Scientist: A phenylalanine sits on a helix of our target, a bacterial GatB/YqeY domain-containing protein, with small alanines nearby and charged side chains around it.

The target sequence is MSLKAQLTEDMKSAMRASDKSRLGVIRLILAAVKQREVDTRSEIGEAEVLQTLEKMLKQRRDSVQQFMAAGRDDLAAVEEAEIAIIADYLPRALDASELGELIDAAVAATGASRPQDLGKIVAHVKTHAVGRADMALVANLAKQRLK

The 68-residue minibinder starts as MTNEQLAKAILTAIGNENFEEPSEEEIKEVAEALKKYEDPQAVIDELYSIFKEEGSEEAYKKLEELKK

Here is the predicted structure of the unmutated complex.
Amino acid sequence: MSLKAQLTEDMKSAMRASDKSRLGVIRLILAAVKQREVDTRSEIGEAEVLQTLEKMLKQRRDSVQQFMAAGRDDLAAVEEAEIAIIADYLPRALDASELGELIDAAVAATGASRPQDLGKIVAHVKTHAVGRADMALVANLAKQRLK
Amino acid sequence: MTNEQLAKAILTAIGNENFEEPSEEEIKEVAEALKKYEDPQAVIDELYSIFKEEGSEEAYKKLEELKK
Repeated sequence: MSLKAQLTEDMKSAMRASDKSRLGVIRLILAAVKQREVDTRSEIGEAEVLQTLEKMLKQRRDSVQQFMAAGRDDLAAVEEAEIAIIADYLPRALDASELGELIDAAVAATGASRPQDLGKIVAHVKTHAVGRADMALVANLAKQRLK
Repeated sequence: MTNEQLAKAILTAIGNENFEEPSEEEIKEVAEALKKYEDPQAVIDELYSIFKEEGSEEAYKKLEELKK
């Protein structure tokens, strides 16, 4: 089942359960997906949906930090609850072993062999591990491959 | 806590619905508007409530009223 289909089913489930908080978040996710489809004038695939979710998480983590800095931990907690709901739609983060396999595939695909080729590896992994990879960790592991 | 910190926090949250980050100018405008009120925290509570219940468009309309 596609991620868009899963979100639609979960929206219906939240409506039946009268879970207003979860329903609101799912509606926001679907609205963001739709807006991206309007902007690109095409349907977006799974990778683009995951990118949207990742961006939504980053923005909400920024909101948590801003509310905490402003002394509003109560509002930060509301944002954190939304983070938890959104994060459940992302696949688990890849561990170092799994990232190593992607990096090895990227090396093979790009022909990277020298430290200045790091960007080629990082870009390739980013395209193939959308929503699953800590890109700082990817960069560190890729550097180890190129020494 | 400063009114700029409050303005940045509320604008950041409202802008997330549209993937928008607030400008420094907008932050300062809202921070200045908050000075008109005895309790800026209550204004933030109202804005956040409007945002969560009615969406970013209604929250921005309220923000425009505050800037007058």

Colleague: That is the target's F67, which meets the binder's first and third helices. All structures and binding effects here are computed, and none has been tested experimentally.

Scientist: Each step changes the parent, the best binder so far. Does Y to V at position 48 compromise binding?

Colleague: Yes, severely, by prediction. From the third helix, Y48 rests against the target's F67, L75, V78 and E79, and hydrogen-bonds to E79. Valine is short and lacks the hydroxyl, so it probably does neither job. No reliable bound arrangement emerges.

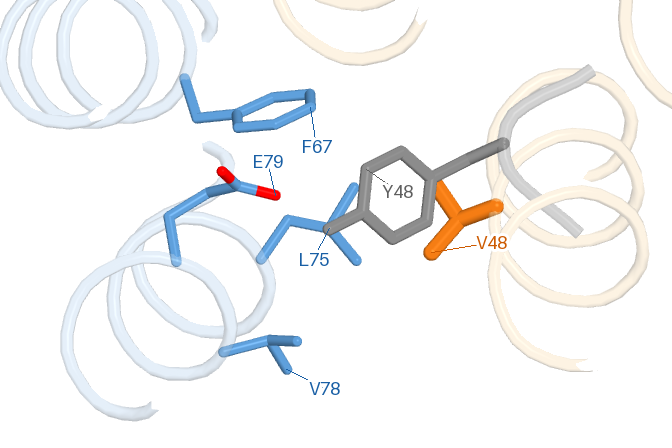
Y to V at position 48 beside target F67, L75, V78 and E79, with the old side chain gray, the new one orange and target residues blue. Throughout, dashed lines are the polar contacts of just the one model drawn; the description keeps to bonds found in a majority of the models.

Scientist: Will A to L at position 9, with A to G at position 13, engage the target more strongly?

Colleague: No, far less strongly in the model, with no dependable placement. Both first-helix alanines lie against target F67, and A9 also meets Q66. Leucine may crowd that face while glycine loosens the helix, but their effects can't be separated.

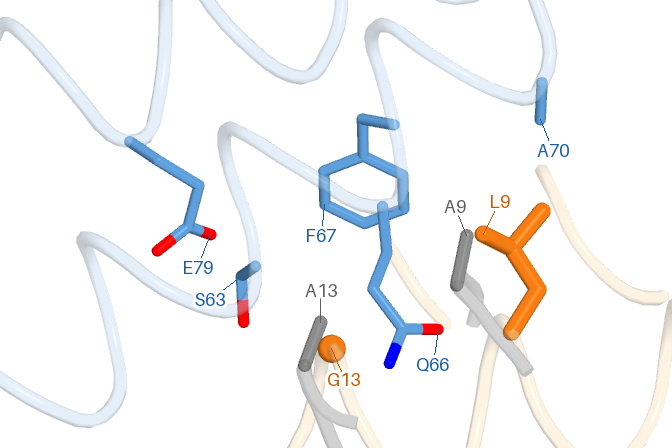
A to L at position 9 and A to G at position 13, near target Q66 and F67.

Scientist: How would you classify Q to P at position 41, with Y to Q at position 48?

Colleague: As sharply affinity-reducing in the prediction, with the docking left uncertain. Proline cannot keep Q41's hydrogen bond to target R72 and may distort the third helix, while glutamine lacks Y48's ring. Either could be responsible.

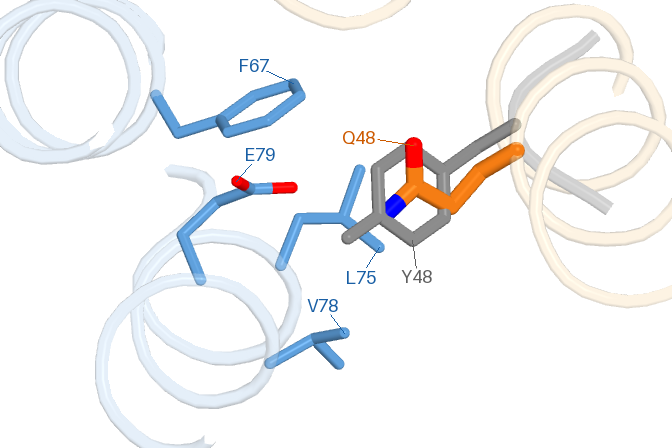
Y to Q at position 48, beside target F67, L75, V78 and E79.

Scientist: Is M to P at position 1 an upgrade?

Colleague: Yes, a predicted upgrade, and it joins the parent. At the binder's tip, methionine touches target A70 and G71, whereas proline touches only A70. The contacts don't explain the gain, though a stiffer terminus might.

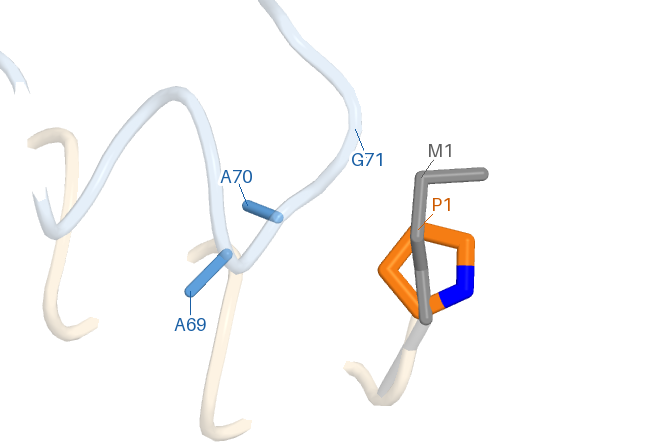
M to P at position 1, near target A70 and G71.

Scientist: Is I to K at position 10 harmful or helpful?

Colleague: Very harmful to the modeled complex, which has no convincing arrangement. I10 only grazes target F67, so it may mainly support the binder's own hydrophobic packing, where a charge would be costly.

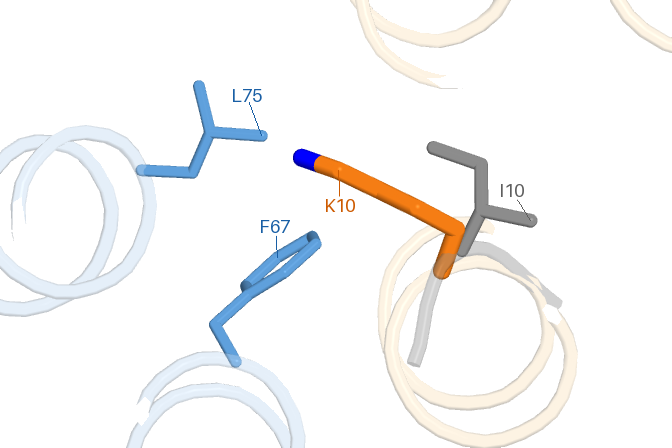
I to K at position 10, overlaid on the parent's pose near target F67 and L75.

Scientist: Any binding benefit from Q to N at position 41?

Colleague: Neither benefit nor harm is predicted. The shorter amide still hydrogen-bonds to target R72. The parent keeps glutamine.

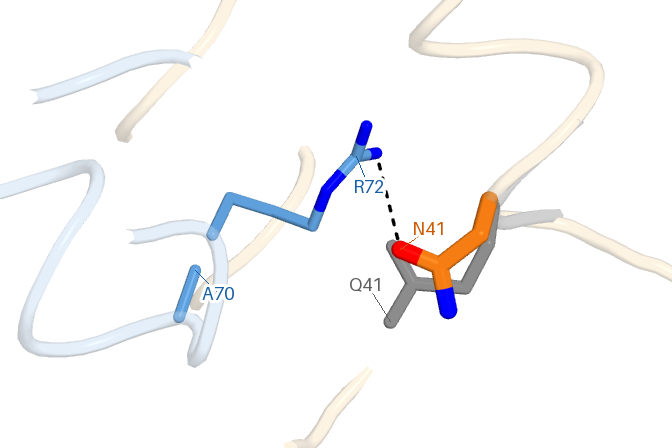
Q to N at position 41, near target A70 and R72.

Scientist: Does E to K at position 32 compromise binding?

Colleague: No, it is predicted to match the parent, which stays unchanged. Neither side chain makes lasting target contact from the second helix.

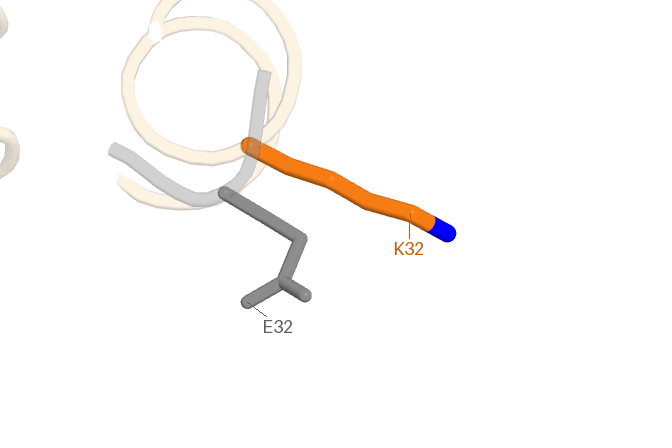
E to K at position 32, with no target residue close enough to draw.

Scientist: Will A to N at position 9, with T to E at position 12, strengthen engagement?

Colleague: No, predicted binding is far weaker, with no trustworthy pose. A9 fits against target Q66 and F67, and T12 against D62, S63 and Q66. Asparagine may be too bulky or polar, and glutamate may repel D62.

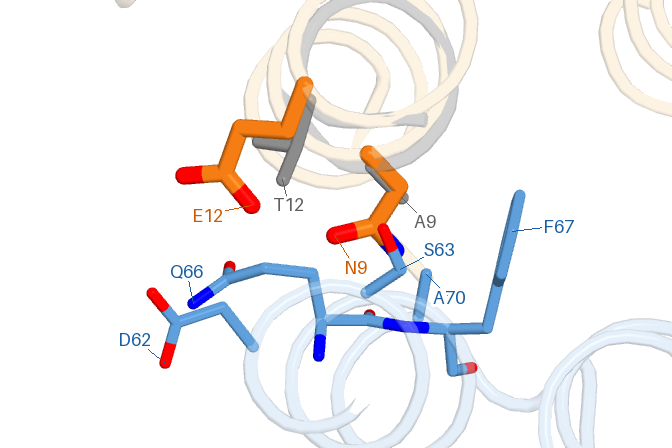
A to N at position 9 and T to E at position 12, overlaid on the parent's pose near target D62, Q66 and F67.

Scientist: Where would you class K to D at position 8, with F to W at position 19?

Colleague: As strongly affinity-reducing in the model, which finds no credible docking. K8 lies along target Q66, while F19, in a loop, covers A32, K55, M56 and Q59. Aspartate loses lysine's reach and tryptophan needs more room, so either may contribute.

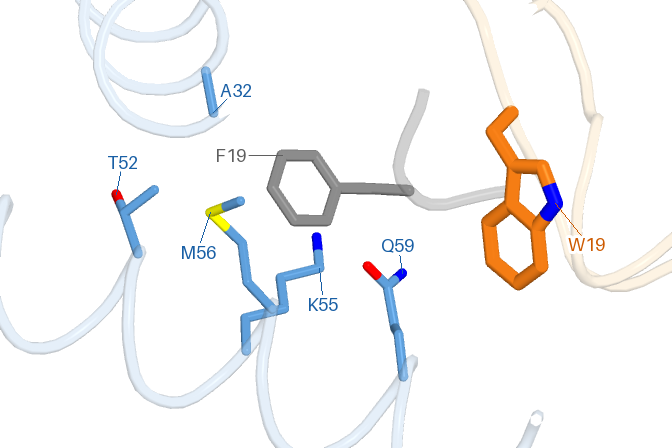
F to W at position 19, overlaid on the parent's pose near target A32, K55, M56 and Q59.

Scientist: Does I to R at position 10 upgrade the parent?

Colleague: No, it's a large predicted downgrade, again without a reliable pose. Both long, positive replacements fare badly, suggesting that this spot at the edge of target F67 needs a nonpolar side chain.

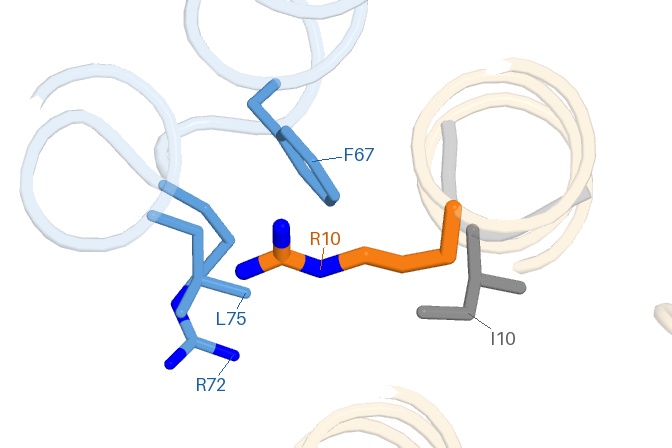
I to R at position 10, overlaid on the parent's pose near target F67, R72 and L75.

Scientist: Does A to G at position 9 help or harm?

Colleague: Neither; it's roughly neutral in the model, and alanine stays. Glycine only brushes target Q66 and F67, so alanine's methyl group seems dispensable.

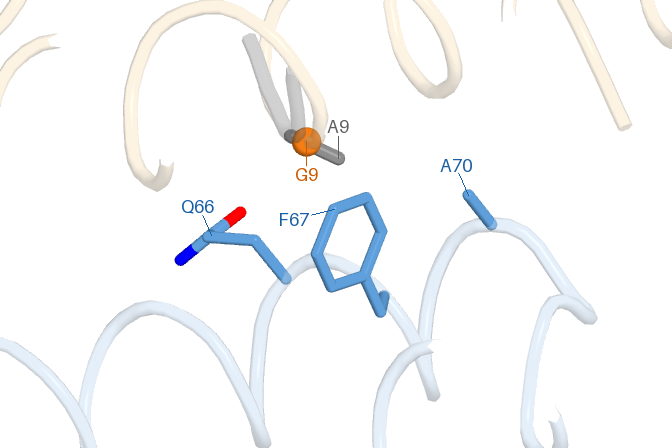
A to G at position 9, near target Q66, F67 and A70.

Scientist: Any benefit from G to A at position 15, with Q to N at position 41?

Colleague: Yes, a predicted benefit, and both carry forward. N41 keeps the hydrogen bond to target R72 but was neutral alone, which points to A15 or the pairing. Like glycine, A15 has no steady target contact, but it may stabilize the first helix. Elsewhere, binder T12 loses contact with target D62, and binder E21 no longer sits near that like charge.

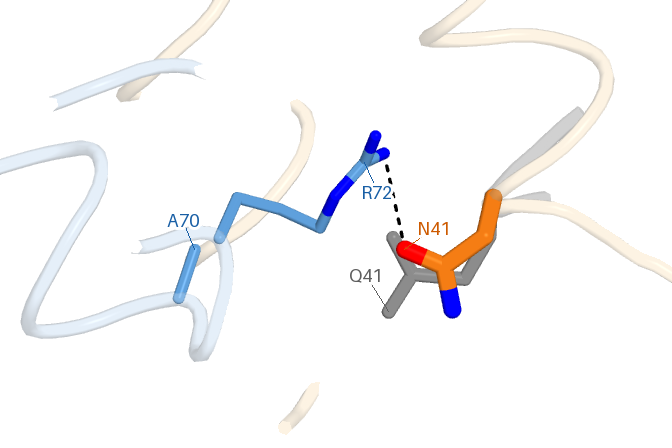
Q to N at position 41, beside target A70 and R72.

Scientist: On this parent, does E to K at position 32 compromise binding?

Colleague: No, the prediction is again about level. The position still makes no regular contact with the target, and glutamate stays.

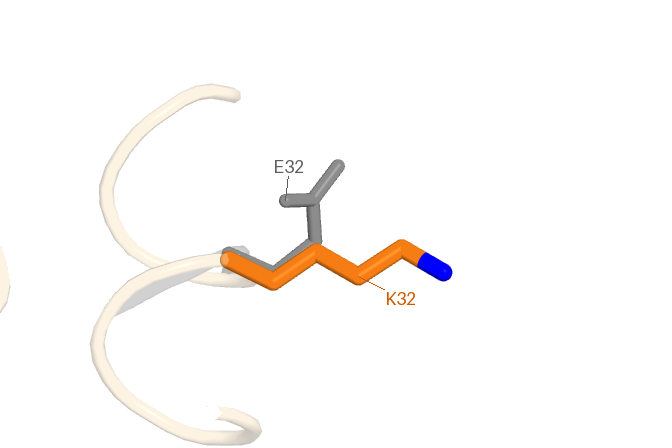
E to K at position 32, with no target residue within drawing range.

Scientist: Will E to Q at position 17, with F to L at position 51, give stronger engagement?

Colleague: Yes, stronger in the model, and the parent takes both. Q17 keeps the contact with target L28, where a neutral amide may suit better than a charge. Position 51, in the third helix, has no steady target contact before or after. Neither change can be credited alone.

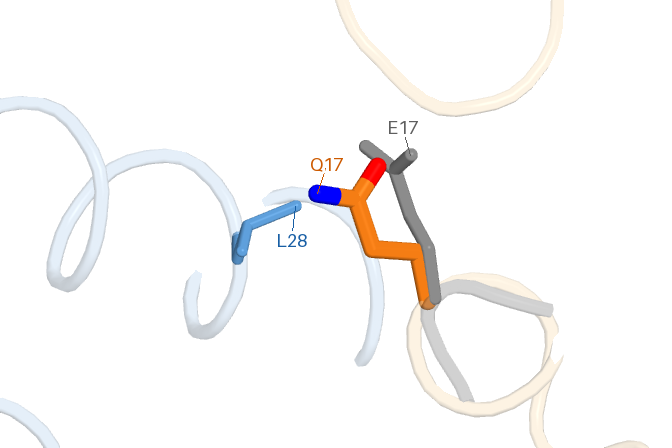
E to Q at position 17, beside target L28.

Scientist: How do you classify A to L at position 13, with F to W at position 19?

Colleague: As affinity-reducing, by prediction. L13 keeps target F67 and adds E79, while W19 trades A32 for T52. Binder T12 gains a hydrogen bond to Q66 but leaves S63, and binder N16 loses its bond to the Q59 backbone. The added bulk may shift the first helix.

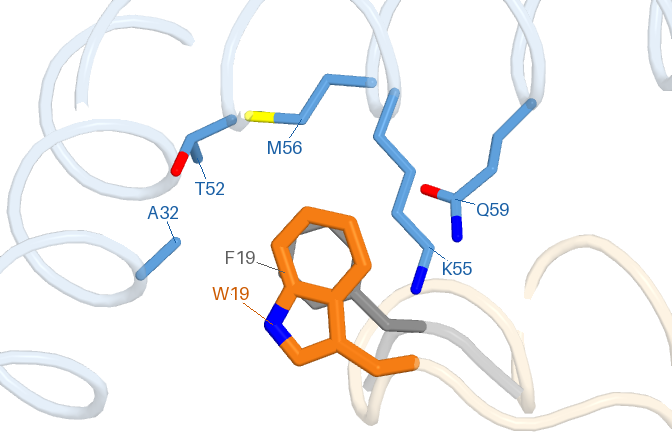
F to W at position 19, near target A32, T52, K55, M56 and Q59.

Scientist: Is N to Q at position 16, with F to Y at position 19, an upgrade?

Colleague: No, a predicted downgrade. Q16 leaves the target's Q59 backbone and hydrogen-bonds to R60 and E79 instead. Y19 keeps K55 and Q59 but loses A32 and M56. Binder Q17 also leaves L28, and binder T12 and E21 return toward D62. The new bonds apparently don't repay the lost hydrophobic packing.

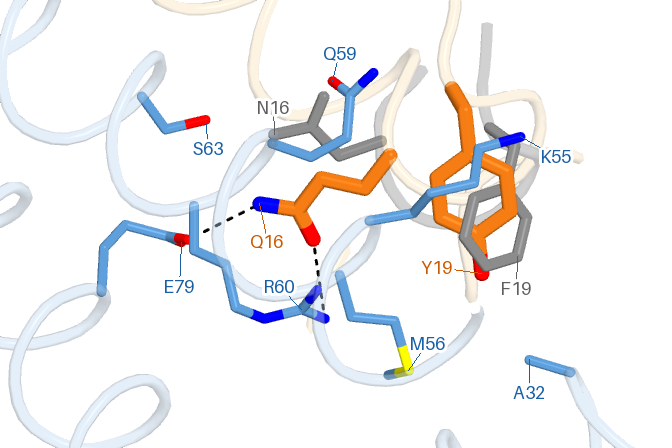
N to Q at position 16 and F to Y at position 19, near target M56, Q59, R60 and E79.

Scientist: Is F to M at position 19 harmful or helpful?

Colleague: Helpful, by prediction, so it is kept. Methionine holds target K55 and M56 while giving up A32 and Q59. Fewer contacts don't explain a gain, but a flexible nonpolar chain may fit more easily than a ring.

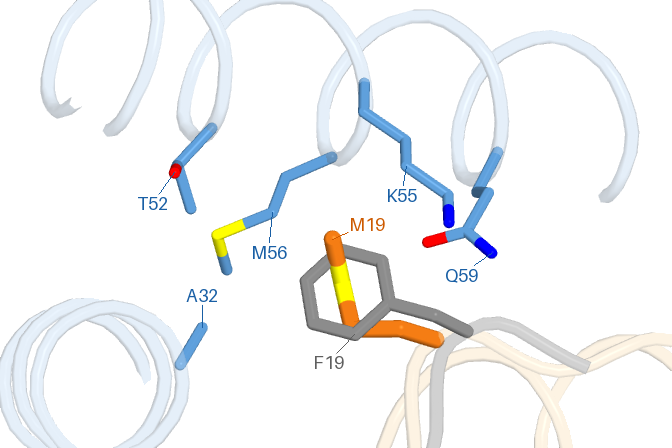
F to M at position 19, near target A32, K55, M56 and Q59.

Scientist: Which design comes out best?

Colleague: That one, carrying P1, A15, Q17, M19, N41 and L51. It has a confidently modeled interface and is predicted to bind far better than the start.

Its sequence is PTNEQLAKAILTAIANQNMEEPSEEEIKEVAEALKKYEDPNAVIDELYSILKEEGSEEAYKKLEELKK

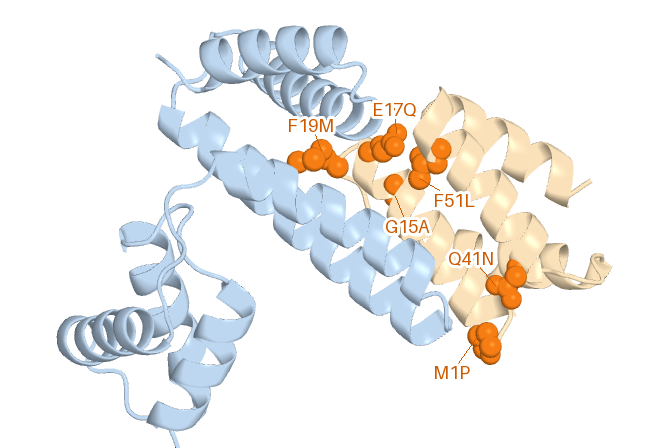
The final complex, with the target pale blue, the binder pale orange and side chains that differ from the start as orange spheres.

Scientist: So what does this target want from a binder?

Colleague: The predictions favor tyrosine at binder position 48, covering the target's F67, L75 and V78 and bonding to E79. They favor small residues at 9 and 13 against F67, nonpolar isoleucine at 10, and methionine at 19 against K55 and M56. Proline at 1 helps, as does alanine at 15 alongside N41.

Around these, the best model has binder N16 bonding to the target's Q59 backbone, Q17 against L28, an amide at 41 and D45 engaging R72, and K52 forming salt bridges with E79 and E82.

The predictions argue against shrinking Y48 or putting a positive charge at 10. Bulk at 9 or 13, acids at 8 or 12, glutamine at 16 and larger rings at 19 also look unfavorable, though those appear only in paired changes.